# Recognizing a mixed cationic and nonpolar surface with a minibinder

The site on this pyridoxamine 5'-phosphate oxidase N-terminal domain-containing protein sets arginine and lysine side chains beside aromatic and aliphatic ones. A binder has to cover the nonpolar surface while supplying partners for the charges and backbone groups it takes out of water.

Target sequence: MSDIDAIRRATYISLTTYRKDGTPVATPVWQVPRADGAVLVVTPADSWKVKRIRNNDSVTVAVCTVRGRTAPDAAVLPGTARLLDEAGTADAQKLLGKKYVTSRIGNGFLKILRVRKKPNIGIEITL

Starting binder, 65 residues: PSAREILAMAEGLYPFVSQFLLPDPGDPKDEAKMSDKDRARNRRIARIMDTILTTAERLVAIAEQ

Here is the predicted structure of the unmutated complex.
Amino acid sequence: MSDIDAIRRATYISLTTYRKDGTPVATPVWQVPRADGAVLVVTPADSWKVKRIRNNDSVTVAVCTVRGRTAPDAAVLPGTARLLDEAGTADAQKLLGKKYVTSRIGNGFLKILRVRKKPNIGIEITL
Amino acid sequence: PSAREILAMAEGLYPFVSQFLLPDPGDPKDEAKMSDKDRARNRRIARIMDTILTTAERLVAIAEQ
Repeated sequence: MSDIDAIRRATYISLTTYRKDGTPVATPVWQVPRADGAVLVVTPADSWKVKRIRNNDSVTVAVCTVRGRTAPDAAVLPGTARLLDEAGTADAQKLLGKKYVTSRIGNGFLKILRVRKKPNIGIEITL
Repeated sequence: PSAREILAMAEGLYPFVSQFLLPDPGDPKDEAKMSDKDRARNRRIARIMDTILTTAERLVAIAEQ
């Protein structure tokens, strides 16, 4: 199984983005594979990883646990991140809902907790 | 529902609370400007989700002994 296939089968990937000074920042995210080979991530549009990608679109990805732990021998793959427009983000959110059917339960939880609504943005990662 | 199904449901909340459960560190200068209220809220939500995930993981461990 190729390293790319491992990323595309993962529930969680550790997405590394870079500060202006080159400092790596890794955060665990859900990945959703798209049929054309891209890996999609949906995240709050005001998050720091989005700001970092706007400045530097070079990223790395590795399979991780929900809490972001990677195996010592996990492959780390370089990629290029692109921030999706409104239509691309909607498509990414739709694919995420198909892969993680329980995401509908999460909407109810946010309403109960009175979490402020935040707009999301899709990230397209080309490996 | 089985312990594995409970864990899968807990993990399904991740994309909707990820901004609170899995902190996204910013530039240190910008983080110094974050309000105390926002930091406290983020910590509280992260703690709730971590508790839910830990509980579900323990249920799986017990069921699969």

At the start, the binder's first helix lies against target Trp30 and Phe109, the following loop meets target Trp48, Lys49 and Arg52, and the third helix faces target Arg67. Every structure and outcome here reflects a prediction model's view of the interface, not a laboratory measurement. Each trial is compared with its parent, the best design so far.

## 1. Asp50Trp

Computed binding goes down with Asp50Trp. In the parent, this third-helix aspartate forms a salt bridge with target Arg67, which a bulky, neutral indole cannot do. That loss is a plausible cause, although the variant has no reliable pose to confirm it.

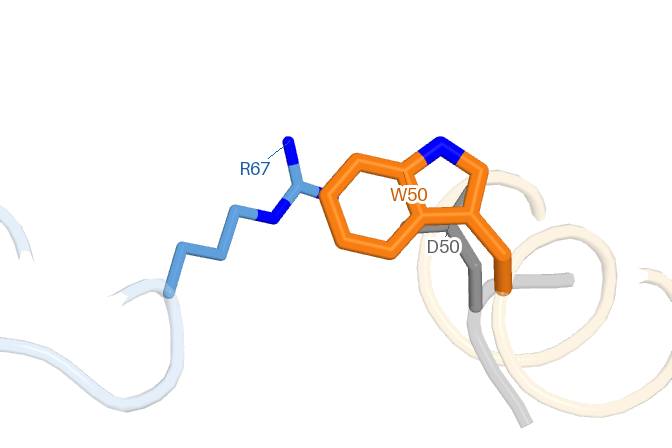
Asp50Trp beside target Arg67, with the old side chain in gray, the new one in orange and the target in blue. Throughout, dashed lines are the polar contacts of just the one model drawn; the discussion ignores those that don't recur across predictions.

## 2. Glu11Asp + Glu57Ile

Glu11Asp + Glu57Ile is predicted to be harmful. Binder Glu11, in the first helix, hydrogen-bonds through its backbone to target Tyr12, while Glu57, in the third, pairs with target Arg67. Isoleucine gives up that charge pairing, but the variant cannot be placed with confidence and neither change is isolated.

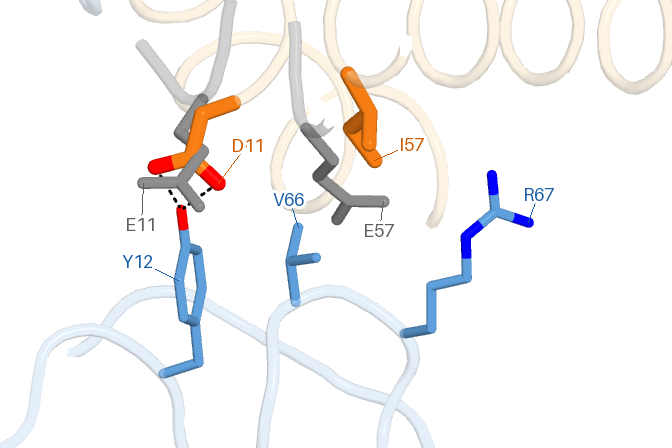
Glu11Asp and Glu57Ile with target Tyr12, Val66 and Arg67.

## 3. Gln19Glu

Gln19Glu comes out level in the prediction. The first-helix glutamine only grazes target Pro44. In a shifted pose, glutamate rests on that proline, hydrogen-bonds to target Thr43 and pairs with target Lys49, while binder Asp24 loses its hydrogen bond to that lysine's backbone. Gains and losses may cancel, and the change is not kept.

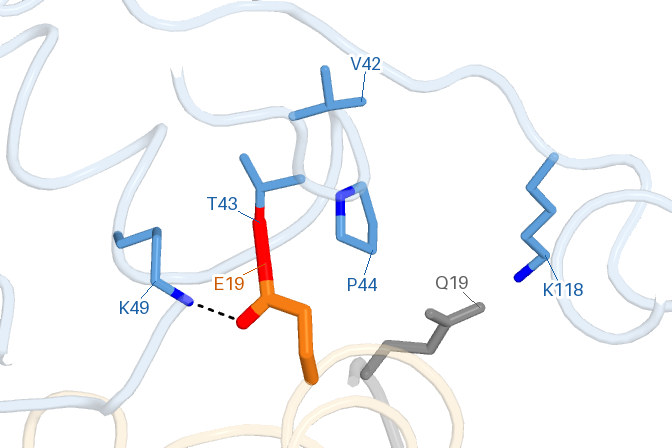
Gln19Glu near target Thr43, Pro44 and Lys49.

## 4. Phe20Ile + Asp27Tyr

The prediction puts Phe20Ile + Asp27Tyr behind the parent. Binder Phe20, in the first helix, touches target Val115, and loop residue Asp27 skims target Arg19 and Trp48. Losing either the ring or the charge could matter, but no dependable pose emerges to decide between them.

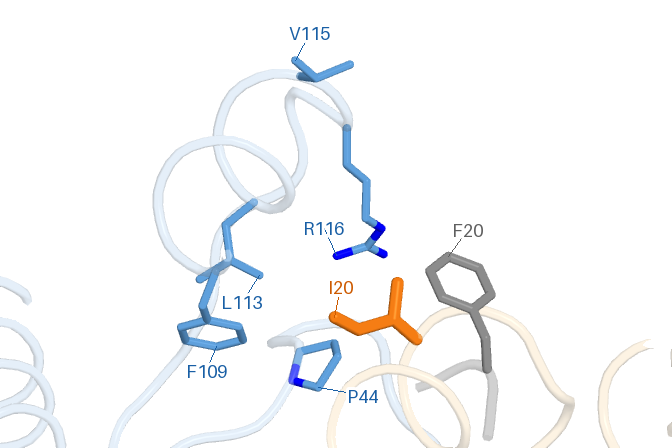
Phe20Ile among target Pro44, Phe109, Leu113, Val115 and Arg116.

## 5. Leu13Asp + Gln19His

With Leu13Asp + Gln19His, computed binding goes down. Binder Leu13 lies against target Gly106 and Phe109, a nonpolar helix face that should suit a carboxylate poorly. Binder Gln19 has little contact to lose, though histidine could bring its own penalty. The variant's placement is uncertain.

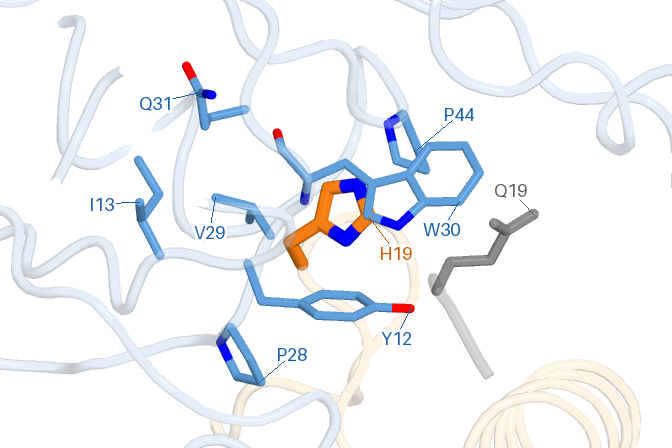
Gln19His, laid onto the parent's pose, near target Pro28, Val29, Trp30 and Pro44.

## 6. Glu11Pro + Leu13Trp

Glu11Pro + Leu13Trp comes out behind in the prediction. Proline may distort the first helix where its backbone bonds to target Tyr12, and tryptophan may be too large for leucine's place against target Gly106 and Phe109. Without a trustworthy pose, both remain conjectures.

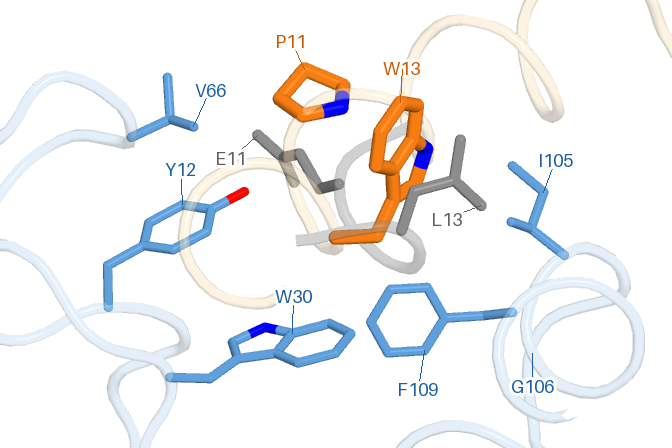
Glu11Pro and Leu13Trp with target Tyr12, Val66, Gly106 and Phe109.

## 7. Pro15Trp

Computed binding goes up sharply with Pro15Trp, and this variant becomes the parent. The first-helix proline touches only target Trp30. Tryptophan also reaches target Tyr12, Val29 and Phe109 and hydrogen-bonds to the backbone of target Pro28.

The pose shifts, bringing binder Phe16 onto target Phe109, binder Phe20 onto target Leu113, and binder Gln19 into a hydrogen bond with the target's Pro28 backbone. The gain could come from the indole, from relieving the helix of a proline, or from both.

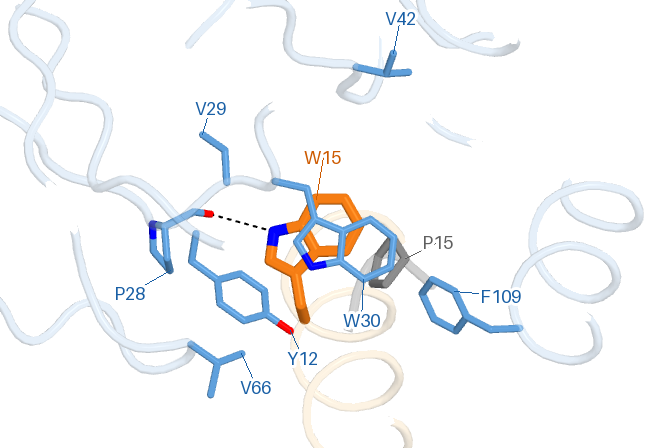
Pro15Trp, with the old binder laid onto the new pose, among target Tyr12, Pro28, Val29, Trp30 and Phe109.

## 8. Asp27Glu

Asp27Glu is predicted to be harmless, with no gain, so the parent stands. In the current pose the loop aspartate forms a salt bridge with target Arg19, whereas the longer glutamate simply leans against it. This particular ion pair seems dispensable.

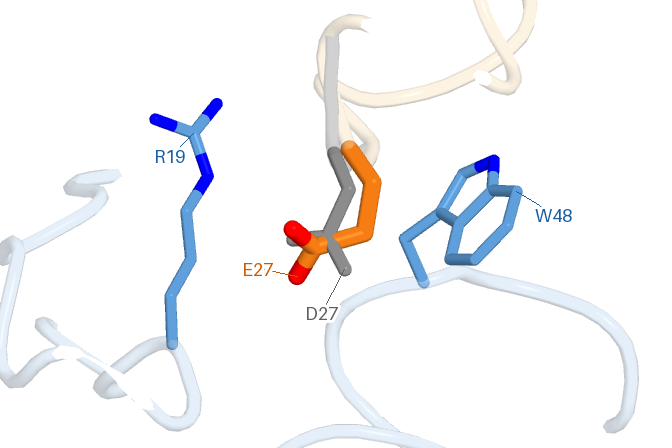
Asp27Glu beside target Arg19 and Trp48.

## 9. Tyr14Phe

Tyr14Phe leaves computed binding about where it is. Either ring reaches from the first helix to target Val66 and Arg67, suggesting that the hydroxyl adds little. The parent keeps its tyrosine.

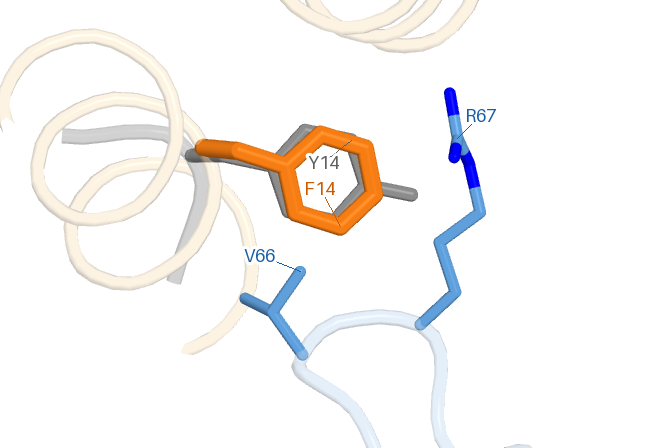
Tyr14Phe against target Val66 and Arg67.

## 10. Phe20Leu + Pro25Leu

Phe20Leu + Pro25Leu falls far behind in the prediction. Binder Phe20 now nestles among target Thr43, Pro44, Leu113, Arg116 and Asn120, of which leucine retains only Arg116. In the loop, Leu25 preserves proline's contact with target Val25 and its backbone bond to target Arg52, but loses target Thr27. Poorer filling at position 20 is a likely cause, though a looser loop may share the blame.

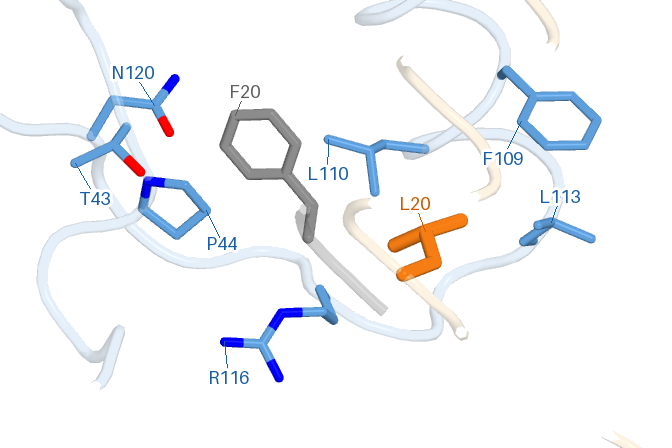
Phe20Leu among target Thr43, Pro44, Leu113, Arg116 and Asn120.

## 11. Glu11Phe + Pro28Tyr

Glu11Phe + Pro28Tyr is predicted to be very harmful. Binder Glu11 rests on target Val66, and binder Pro28, in the second helix, hardly reaches target Arg19. These modest contacts do not explain so large a loss, and the variant has no convincing pose.

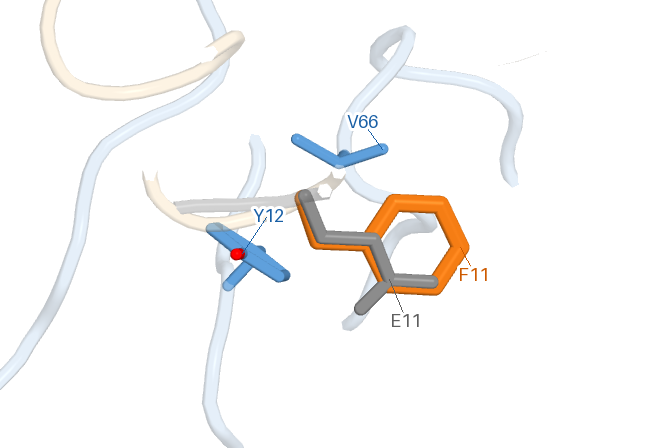
Glu11Phe, laid onto the parent's pose, near target Tyr12 and Val66.

## 12. Leu53Lys

Leu53Lys sends computed binding steeply down. The third-helix leucine lies along target Arg67. Lysine touches target Val66 instead and puts a positive charge near the arginine, which loses its hydrogen bond to binder Thr54 and its salt bridge to binder Glu57. Repulsion appears to unsettle the neighboring interactions too.

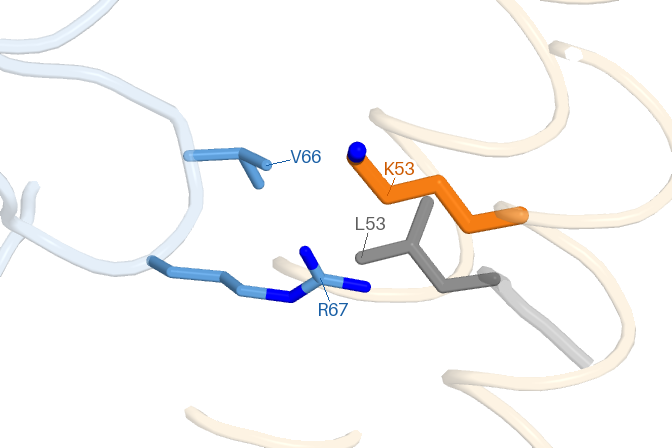
Leu53Lys beside target Val66 and Arg67.

## 13. Gln19Met + Glu57Arg

In the prediction, Gln19Met + Glu57Arg comes out behind. Methionine gives up glutamine's hydrogen bonds to target Lys49 and the target's Pro28 backbone, making only glancing contact. Arginine replaces the salt bridge to target Arg67 with a like charge. Either change could account for the decline.

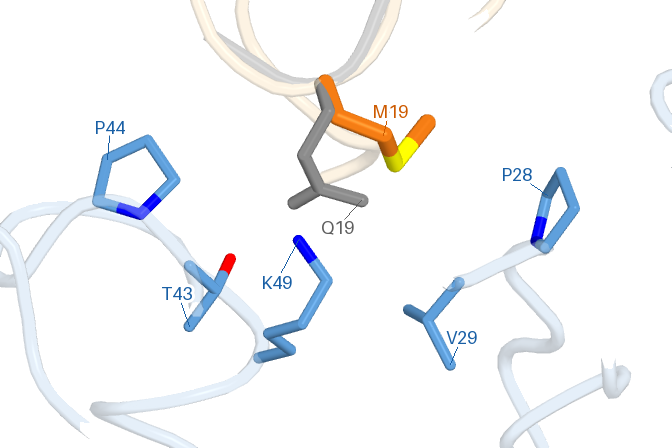
Gln19Met near target Pro28, Pro44 and Lys49.

## 14. Leu53Val

Leu53Val is predicted to be harmless and is not carried forward. Valine still touches target Arg67, and binder Asp50 adds a backbone hydrogen bond to that residue. Set beside the lysine result, this suggests that position 53 tolerates a smaller nonpolar group much more readily than a positive charge.

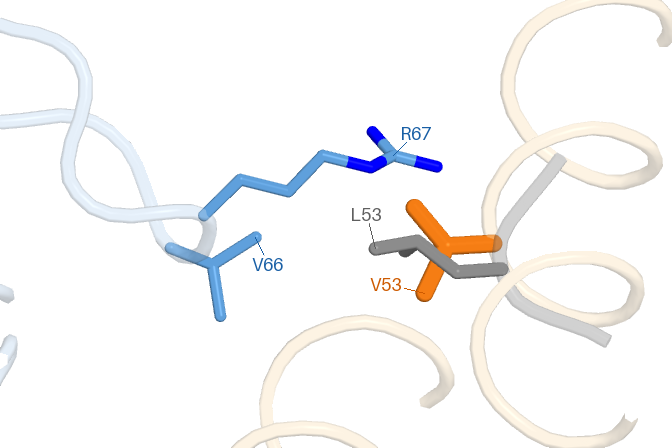
Leu53Val beside target Val66 and Arg67.

## 15. Glu11Pro + Asp24Glu

Computed binding goes far down with Glu11Pro + Asp24Glu. Proline keeps the contact with target Val66, and glutamate keeps aspartate's hydrogen bonds to the backbone of target Trp48 and Lys49 and its salt bridges to target Lys49 and Arg52.

Nearby, binder Pro25 leaves target Thr27 and binder Asp27 loses its pairing with target Arg19, but new contacts form, including a salt bridge from binder Glu5 to target Arg104. The contacts explain the size of the drop poorly; strain in the helix or loop is possible.

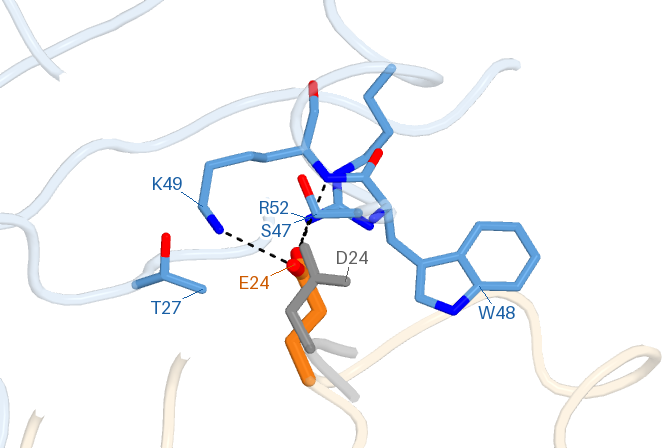
Asp24Glu with target Ser47, Trp48, Lys49 and Arg52.

## 16. Trp15Ser + Leu21Ile

Trp15Ser + Leu21Ile comes out ahead in the prediction and becomes the parent. Serine covers less surface than tryptophan but still touches target Tyr12 and Trp30, hydrogen-bonding to the latter. Binder Gln19 settles against target Pro28 and Val29, and its hydrogen bond moves from the backbone of target Pro28 to that of Trp30.

A small residue may let the helix seat more snugly, and part of tryptophan's earlier benefit may have been the removal of proline. Binder residue 21 has no persistent target contact in either form, yet an indirect contribution cannot be excluded.

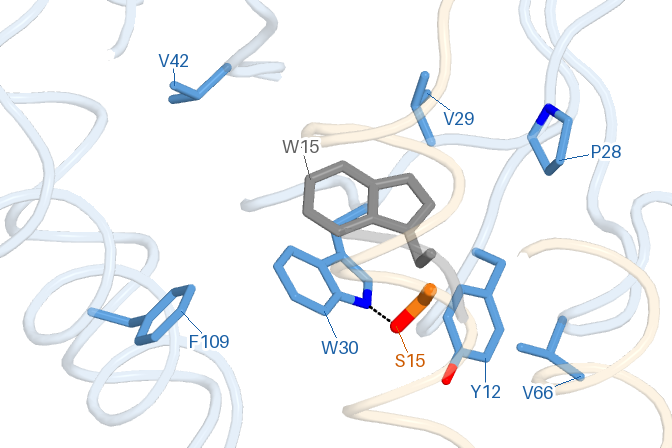
Trp15Ser among target Tyr12, Pro28, Val29, Trp30 and Phe109.

## 17. Gln19Lys + Pro25Glu

Gln19Lys + Pro25Glu is predicted to be strongly harmful. Lysine still lies on target Pro28, Val29 and Trp30 but lacks glutamine's hydrogen bond to the Trp30 backbone, and binder Ser15 loses touch with target Tyr12. Binder Glu25 keeps proline's contacts and adds a salt bridge to target Arg19. A poorly compensated lysine charge or a more flexible loop may outweigh that new pair.

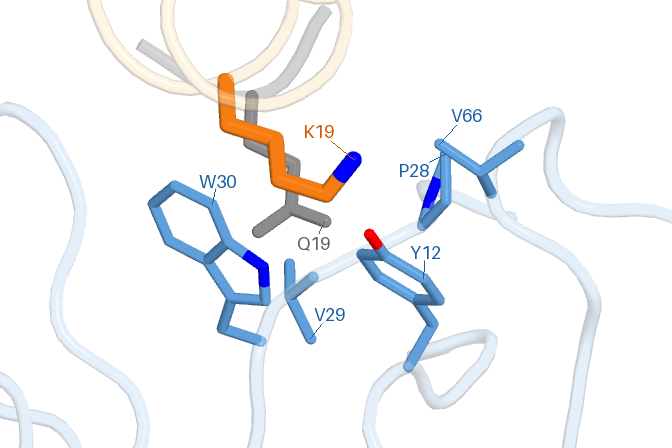
Gln19Lys against target Pro28, Val29 and Trp30.

## The resulting design and what the target wants

The best design is that of trial 16, far ahead of the start in computed binding and with a confidently predicted interface. Its net changes are Pro15Ser + Leu21Ile.

Final sequence: PSAREILAMAEGLYSFVSQFILPDPGDPKDEAKMSDKDRARNRRIARIMDTILTTAERLVAIAEQ

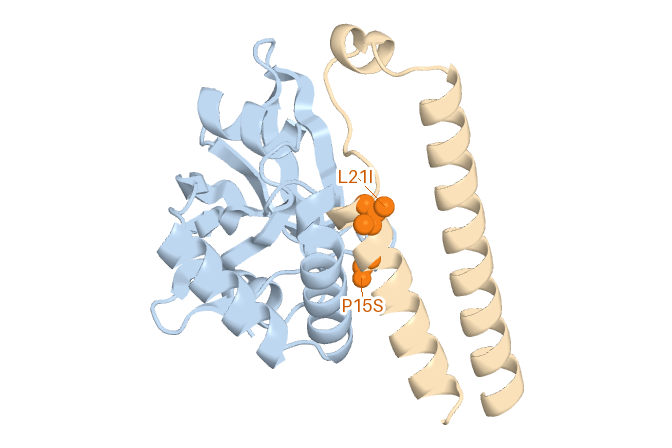
The final complex, with the target in pale blue, the binder in pale orange and the changed side chains, Ser15 and Ile21, as orange spheres.

On the binder's first helix, the predictions favor aromatic cover: either tyrosine or phenylalanine at 14 against target Val66 and Arg67, Phe16 against target Trp30 and Phe109, and Phe20 against target Trp30 and Pro44. Position 15 fares better with tryptophan than proline, and better still with serine when Ile21 accompanies it. Binder Gln19 supplies a neutral hydrogen-bonding partner for the target backbone.

Toward the target's positive charges, they favor keeping binder Asp24 at target Lys49 and Arg52, with Pro25 next to it in the loop. Around target Arg67 they favor the binder's acidic Asp50 and Glu57, polar Thr54, and leucine or valine at 53.

The clearest thing to avoid is a positive charge beside target Arg67. On the weaker evidence of paired changes, the predictions also disfavor proline at binder position 11, charge or extra bulk at 13, a smaller aliphatic residue at 20, and replacement of Asp24 or Pro25.